User: Which surface does this nanobody cover on its target, a TlpA family protein disulfide reductase from Bacteroidota?

Target: MKKLFFIALLSTFMGFSFAQQAPVAGPAIGEKAPELAFQNPEGKIIKLSDLKGKVVLIDFWAAWCRPCRMENPNVVKAYNKFHSKGFEVFSVSLDGDKASWINAIQADGLIWPYHVSDLMKWQSKAAAIYGVRSIPHTVLVGKDGRIIAKNLRGPALEQALEQIFK

Starting nanobody: QVQLVESGGGLVQAGGSLRLSCAASGFTFSRANFHWYRQAPGKEREWVAAIFAKGGRTHYADSVKGRFTISRDNAKNTVYLQMNSLKPEDTAVYYCNVHIPRTFDDYDKYWGQGTQVTVSS

Structure prediction before any mutation:
């Protein structure tokens, strides 16, 4: 009994350490986009599945991420051009401070309603689900809910949307 | 020196109203974004409302929308939180929080000392 308890205690510690060392790969292109359900700035739960039937850009970003902020005008341009054709943006923030997050949404003109965060920075559950280790990171999801592309930025995003919405 | 001084808290019965003030000094008030937060005992600090520089755009947490109004008076360097239809769950210390633009995508952030709001049944 004492030896079994000691072995179980060691296994628990070793198992915990090993689980933290093993990074989780994100979903592959062609796979169904995993569900995301997190609070918007006002505290309402927003679900990725609410956008089924749309072409969705999942955009992992943060107010503190300078490259993300510089890419945001390109995302806004794509939204304005393609929203009426069935394009949506689902923004996932890796901010830890709600005021900073809200300030950046307003400053960058991110006019779409789908903004979520658990306010956990790099401990974000959404980032873990998608295997996100750096931002900006984007995932383009088709109308059937399957991943079409990842990390389309600048002109590549608009070019992909032009092909989709031909 | 940046200072934020909250006032207007107190004891009020459910259904009542209070107006909180945040008097600000030591920076260019008109360029800054302001937020109200609250913290009930034993809970995490909770965002309540925002008011942005220029244009006076506002945002509210769902739990207070329609009951609370944030406003600013640039001439008096003061932000207000009008709280109507108060509920016992609104009981908290209310904090004024300012975000002052420093550089591109960067802000200096300051907190007031807070003002207690207690809503009795």
């Amino acid at each position: 009994m004492k030896k079994l308890f000691f072995i179980a205690l060691l296994s628990t510690f070793m198992g915990f350490s090993f689980a933290q060392q093993a990074p989780v790969a994100g979903p592959a292109i062609g796979e169904k986009a995993p569900e995301l359900a997190f609070q918007n700035p006002e505290g309402k739960i927003i679900k990725l599945s609410d956008l089924k039937g749309k072409v969705v850009l999942i955009d992992f970003w943060a107010a503190w991420c300078r490259p993300c902020r510089m890419e945001n005008p390109n995302v806004v341009k794509a939204y304005n051009k393609f929203h009426s054709k069935g394009f949506e943006v689902f923004s996932v923030s890796l901010d830890g401070d709600k005021a900073s997050w809200i300030n950046a949404i307003q400053a960058d003109g991110l006019i779409w309603p789908y903004h979520v965060s658990d306010l956990m920075k790099w401990q974000s559950k959404a980032a873990a689900i998608y295997g996100v280790r750096s931002i900006p990171h984007t995932v383009l999801v088709g109308k059937d809910g399957r991943i079409i592309a990842k990390n389309l930025r600048g002109p590549a995003l608009e070019q992909a949307l032009e092909q989709i919405f031909k | 020196q940046v200072q934020l001084v909250e006032s207007g808290g107190g004891l009020v019965q459910a259904g009542g109203s209070l107006r909180l003030s945040c008097a600000a000094s030591g920076f260019t008030f008109s360029r800054a974004n302001f937020h109200w937060y609250r913290q009930a005992p034993g809970k995490e600090r909770e965002w309540v409302a925002a008011i942005f520089a220029k244009g006076g755009r506002t945002h509210y947490a769902d739990s207070v929308k329609g009951r609370f109004t944030i406003s600013r008076d640039n001439a008096k360097n003061t932000v207000y939180l009008q709280m109507n239809s108060l509920k016992p769950e609104d009981t908290a210390v209310y904090y004024c929080n300012v975000h002052i633009p420093r550089t591109f995508d960067d802000y200096d952030k300051y907190w007031g000392q807070g003002t207690q709001v207690t809503v009795s049944s």

Model: It mainly covers a helix running through target Lys98 to Gln106, plus the loop residues Asp97 and Glu42. Binder Asn33, His35 and His99 all hydrogen-bond to target Asn103, while binder Trp47 and Phe52 lie against target Ile102. Numbering is sequential along each chain and follows no antibody scheme.

All structures and binding changes here are computed predictions, not measurements. Each trial starts from the best design so far, called the parent.

User: What happens with p.Phe52Thr/p.Tyr107His/p.Lys109Arg?

Model: Predicted binding is greatly reduced. In the parent, Phe52 in CDR2 covers target Ile102, Asn103 and Gln106. In CDR3, Tyr107 grazes target Asn103 and Lys109 hydrogen-bonds to target Ser100. Threonine may be too small to cover that patch, but the variant cannot be placed reliably, and no single substitution can be blamed.

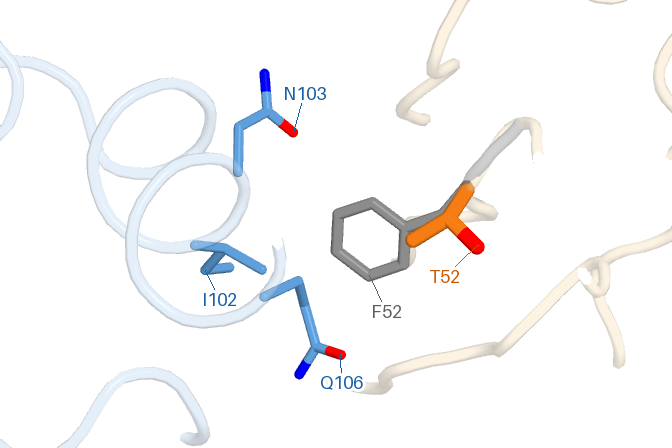
The p.Phe52Thr variant is overlaid on the parent's pose, with the old side chain gray, the new one orange, and target Ile102, Asn103 and Gln106 blue. Only one of the repeated predictions is pictured each time, with dashes for its possible hydrogen bonds; the text follows the consensus of the predictions, so the two can differ.

User: And p.Phe52Trp/p.Asp105Leu?

Model: This pair is predicted to weaken binding. It puts a larger ring against the helix and removes a CDR3 carboxylate that sits lightly against target Arg66 and Arg69. Crowding or lost charge attraction could matter, though the new contacts are uncertain.

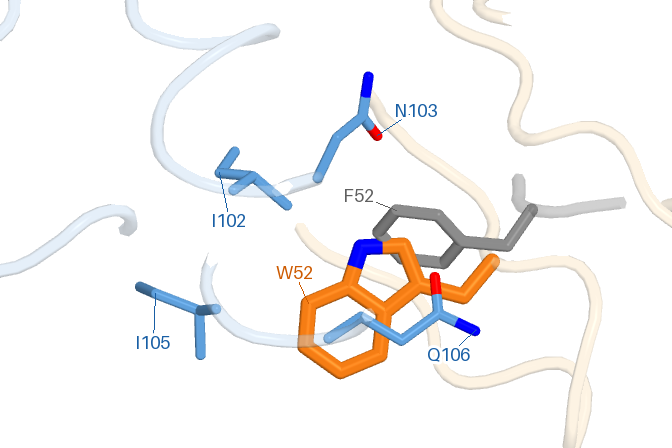
Here p.Phe52Trp appears with target Ile102, Asn103, Ile105 and Gln106.

User: What does p.His35Met do alone?

Model: The modelled interface deteriorates sharply. His35 in CDR1 rests on target Ala99 and hydrogen-bonds to target Asn103. No dependable binding geometry emerges with methionine, plausibly because its flexible thioether replaces neither the ring's shape nor its hydrogen bond.

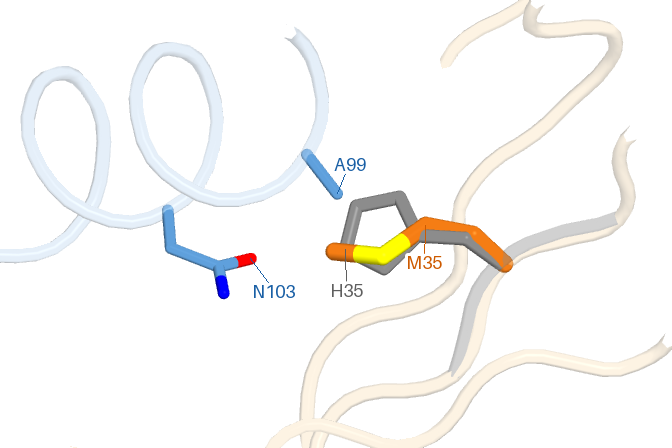
An overlay on the parent's pose shows p.His35Met beside target Ala99 and Asn103.

User: How about p.Asn33Asp/p.His99Tyr/p.Asp108Glu?

Model: It scores far below the parent, and its placement is unresolved. Two partners of target Asn103 change together: Asn33 in CDR1 trades its hydrogen-bond donor for a negative charge, and His99 in CDR3 becomes bulkier beside target Ala99. Either could be costly. Binder Asp108 has no stable target contact to lose.

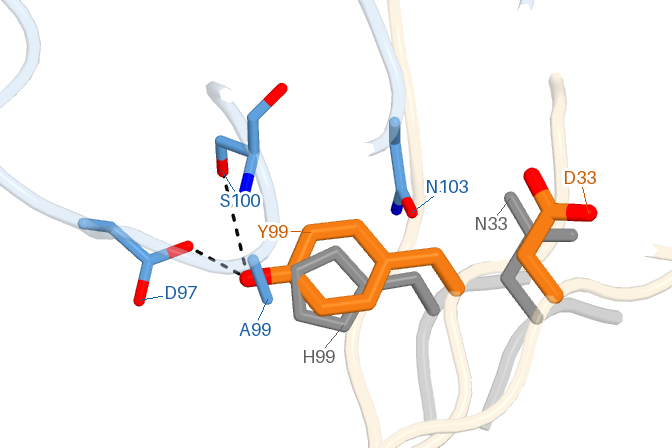
The substitutions p.His99Tyr/p.Asn33Asp are drawn with target Asp97, Ala99, Ser100 and Asn103.

User: What about p.Asn33Asp/p.Asp105Asn?

Model: This is predicted to diminish binding greatly. Again binder position 33 loses the amide that engages target Asn103, while binder position 105 loses its charge near target Arg66 and Arg69. The new contacts are unknown. Aspartate at 33 is a suspect shared with the previous trial, but neither isolates it.

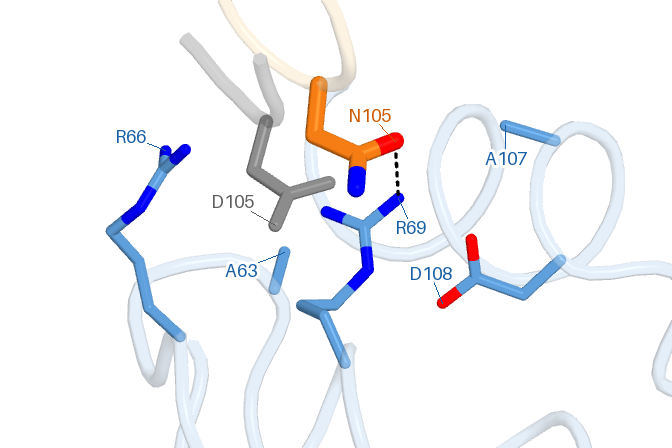
This view shows p.Asp105Asn with target Ala63, Arg66, Arg69, Ala107 and Asp108.

User: How does p.Asn33Gln/p.Phe104Tyr fare?

Model: Predicted binding is much reduced, with no trustworthy arrangement of the complex. Glutamine keeps the amide, but its extra carbon may misalign the bond to target Asn103. Phe104 in CDR3 has no consistent target contact, though an effect of the added hydroxyl cannot be excluded.

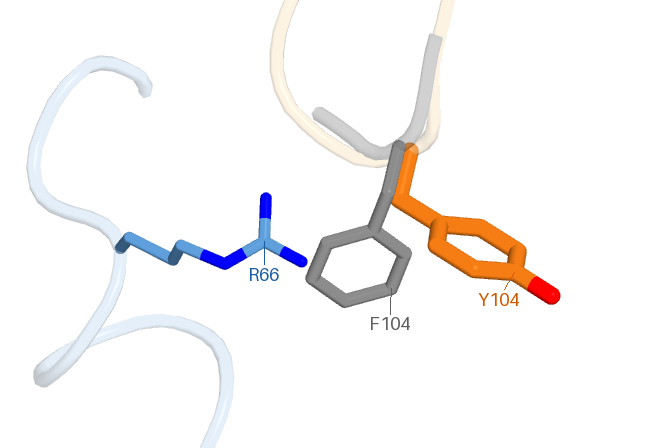
Laid onto the parent's pose, p.Phe104Tyr is shown with target Arg66.

User: And p.His35Val?

Model: Valine scores far below histidine and leaves the binding geometry uncertain. It is hydrophobic enough for target Ala99, but its side chain cannot hydrogen-bond to target Asn103. Together with methionine, it suggests that nonpolar contact alone is insufficient here.

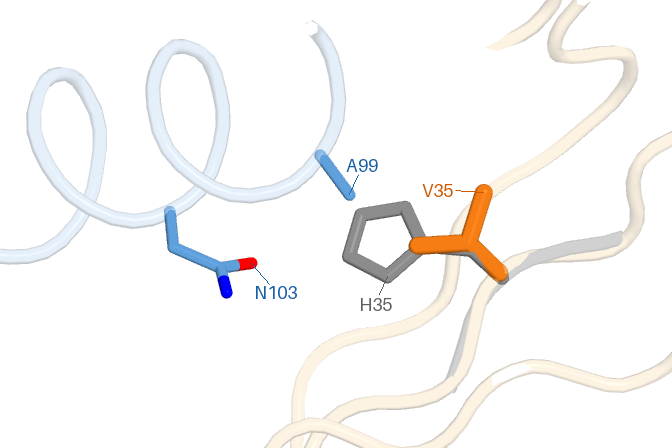
Target Ala99 and Asn103 accompany p.His35Val, superimposed on the parent's pose.

User: What comes of p.Phe52Met?

Model: Predicted binding is improved, and this variant becomes the parent. Binder Met52 still touches target Ile102 and Gln106 but leaves Asn103, against which binder Tyr107 now settles. Binder His59 exchanges its hydrogen bond to target Glu42 for contact with Ile102. A flexible nonpolar chain may let its neighbours fit the helix better than a rigid ring does.

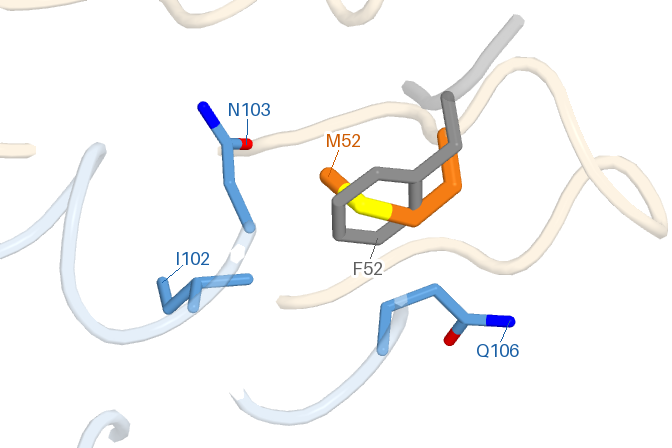
The close-up shows p.Phe52Met with target Ile102, Asn103 and Gln106.

User: What about p.Phe104Pro/p.Tyr107Leu?

Model: The modelled interface improves, and both substitutions carry forward. Neither new residue holds a target contact, whereas Phe104 brushes target Arg69 and Tyr107 leans on target Asn103. Binder His99 gains contact with target Ser100, and binder Asp105 with target Arg66, but the hydrogen bonds from binder His99 and Lys109 disappear. These exchanges do not clearly explain the gain; proline may help by restricting the shape of CDR3.

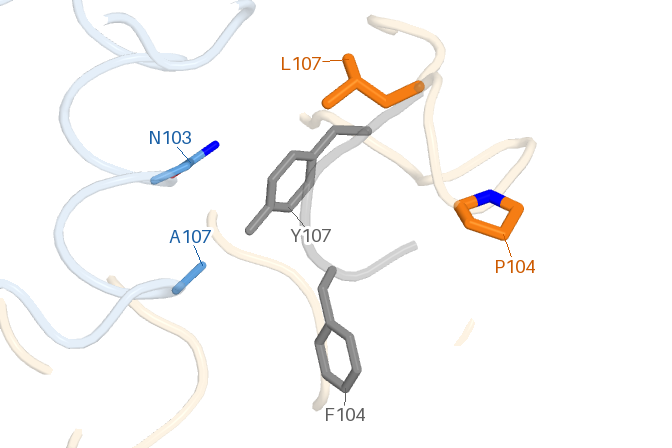
Here p.Tyr107Leu/p.Phe104Pro is drawn with target Asn103 and Ala107.

User: How does p.Met52Phe/p.Ala53Ser/p.Thr103Ser compare?

Model: It is predicted to weaken binding severely, and its contacts cannot be assigned. Binder Ala53 and Thr103 have no persistent target partners, while Met52 meets target Ile102 and Gln106. Restoring phenylalanine reverses an earlier gain, but the serines may also contribute.

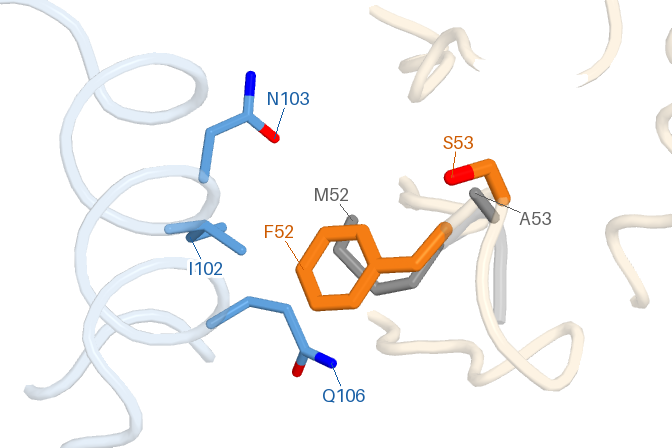
Target Ile102, Asn103 and Gln106 are shown with p.Met52Phe/p.Ala53Ser.

User: And p.Met52Leu/p.Leu107Tyr?

Model: That variant scores below the parent. Leucine keeps methionine's contacts with target Ile102 and Gln106, and tyrosine returns to target Asn103. Binder His99 regains its bond to Asn103 but leaves target Ser100. Binder Asp105 moves from target Arg66 to a salt bridge with Arg69, also approaching the target's Asp108. Repulsion between those carboxylates may offset the gains.

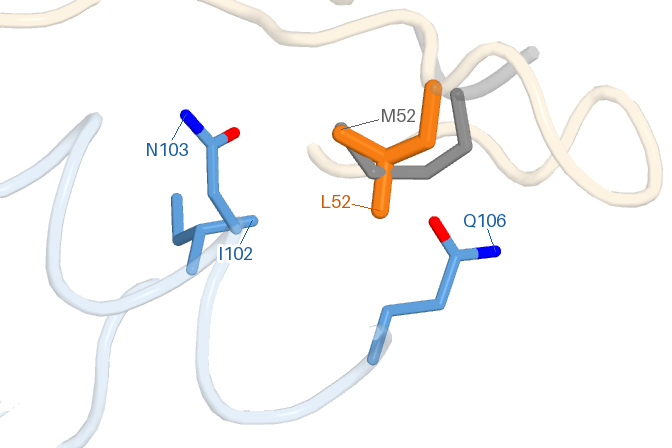
The substitution p.Met52Leu appears beside target Ile102, Asn103 and Gln106.

User: What does p.Asp108Glu do by itself?

Model: It is predicted to strengthen binding and joins the parent. This CDR3 side chain keeps its charge and lengthens by one carbon. Neither version engages the target steadily, so the contacts do not explain the result.

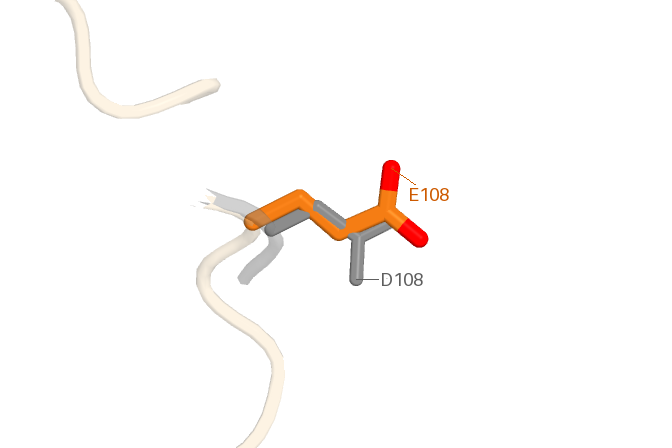
The binder's p.Asp108Glu is shown with no target residue near enough to draw.

User: What happens with p.Lys54Ser/p.His99Arg/p.Pro104Trp?

Model: The modelled interface deteriorates greatly, leaving no reliable pose. Lys54 in CDR2 bonds to target Gln106 through the backbone, which serine could in principle preserve. Arginine may fit poorly where histidine meets target Ala99 and Ser100, and tryptophan adds bulk while removing proline's constraint. Their effects cannot be separated.

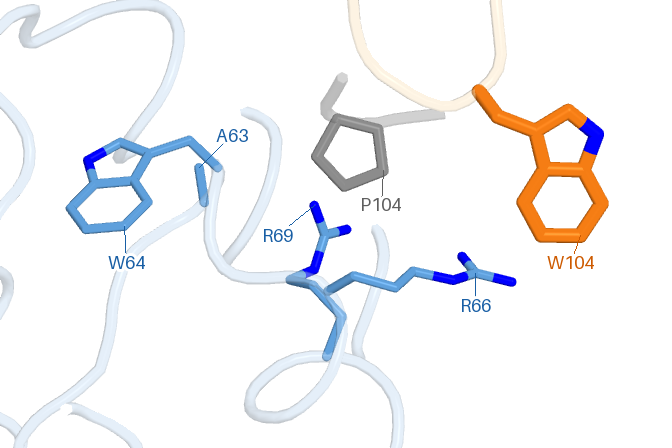
Placed on the parent's pose, p.Pro104Trp is shown with target Ala63, Trp64, Arg66 and Arg69.

User: How about p.Met52Leu/p.His99Leu/p.Leu107Tyr?

Model: This combination is predicted to boost binding and becomes the parent. Binder Leu52 retains target Gln106 but loses Ile102, Leu99 takes histidine's place against target Ala99 and Ser100, and Tyr107 skims target Arg69, Asn103 and Ala104. Elsewhere, binder Pro104 gains a backbone hydrogen bond to target Arg69, Asp105 meets target Trp64, and Lys109 forms a salt bridge with target Asp97.

The substitutions at 52 and 107 score below their parent as a pair, so leucine at 99 plausibly makes the difference by suiting those small helix residues. However, binder Glu108 is also new since that trial.

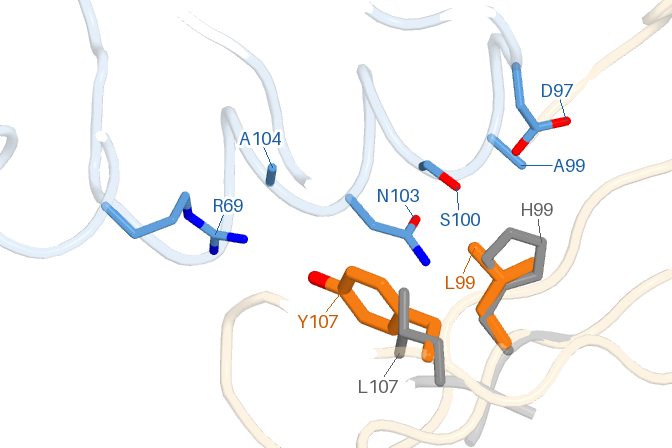
This view shows p.His99Leu/p.Leu107Tyr with target Arg69, Asp97, Ala99, Ser100, Asn103 and Ala104.

User: And p.Asn33Leu/p.Leu99Asn/p.Asp105Glu?

Model: Predicted binding is sharply reduced. Leucine cannot reproduce binder Asn33's hydrogen bonds to target Asn103 and Gln106. Asparagine makes the partner of target Ala99 and Ser100 polar, and glutamate lengthens a side chain resting on target Trp64 and Arg66. Any of these could matter, and the variant's placement is too uncertain to say which.

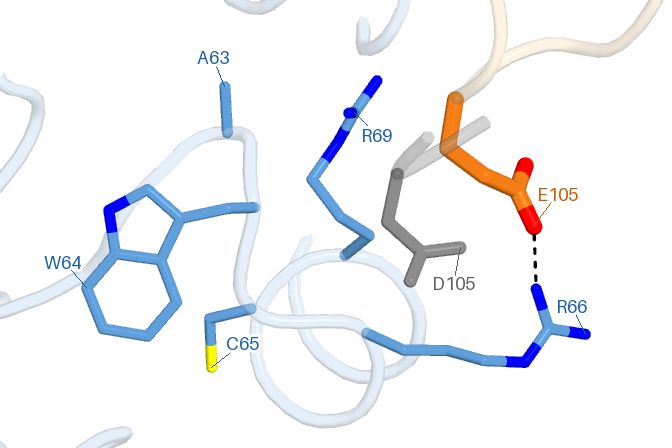
Here p.Asp105Glu is drawn with target Ala63, Trp64, Cys65, Arg66 and Arg69.

User: What comes of p.Ala53Ser/p.Gly55Asn/p.Thr103Ser?

Model: Predicted binding is essentially unchanged, so the parent stays. None of the original residues has a lasting target contact. Binder Ser53 just reaches target Gln106, Ser103 brushes target Arg66, and Asn55 remains unengaged. Binder His59 and Tyr60 add contacts with target Glu42, without evident net benefit.

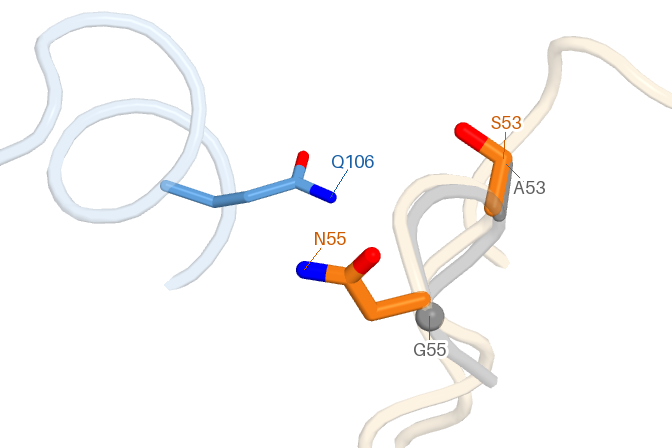
The pair p.Ala53Ser/p.Gly55Asn appears with target Gln106.

User: Which design is best overall?

Model: The one carrying p.Phe52Leu/p.His99Leu/p.Phe104Pro/p.Asp108Glu, with its original Tyr107 restored. It scores far above the start, and its interface is predicted with confidence.

Final nanobody: QVQLVESGGGLVQAGGSLRLSCAASGFTFSRANFHWYRQAPGKEREWVAAILAKGGRTHYADSVKGRFTISRDNAKNTVYLQMNSLKPEDTAVYYCNVLIPRTPDDYEKYWGQGTQVTVSS

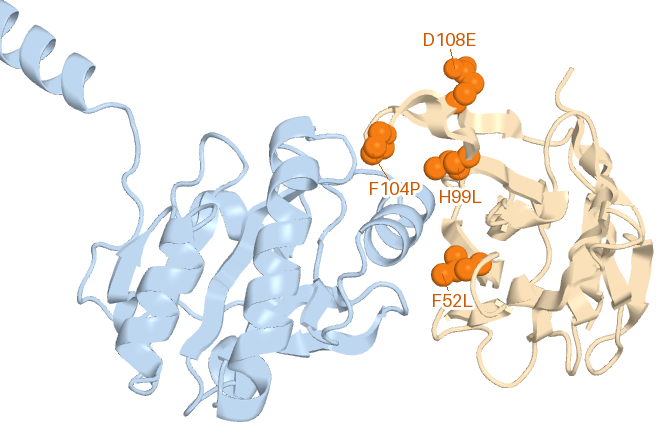
The whole final complex shows the target in pale blue, the binder in pale orange, and side chains that differ from the start as orange spheres.

User: What does this target want from a binder?

Model: The predictions favor polar partners for target Asn103, surrounded by close packing along the helix. Binder Asn33 and His35 supply those hydrogen bonds. Binder Tyr37 engages target Asp97 and Ala99, Trp47 covers target Lys98 and Ile102, and His59 and Asp62 hold target Glu42, although no trial varies these four.

At binder position 52, the predictions favor a medium-sized nonpolar chain: methionine as a single substitution, or leucine in the final combination. In CDR3, they favor Leu99 against the helix together with Pro104, Asp105 near target Trp64 and Arg66, and a positive Lys109 opposite target Asp97. Binder Glu108 helps for reasons the contacts do not reveal.

The clearest thing to avoid is replacing binder His35 with a nonpolar residue such as methionine or valine. The predictions also disfavor variants that replace Asn33, put threonine or tryptophan at 52, or put tyrosine, arginine or asparagine at 99, though all that evidence comes from combined substitutions.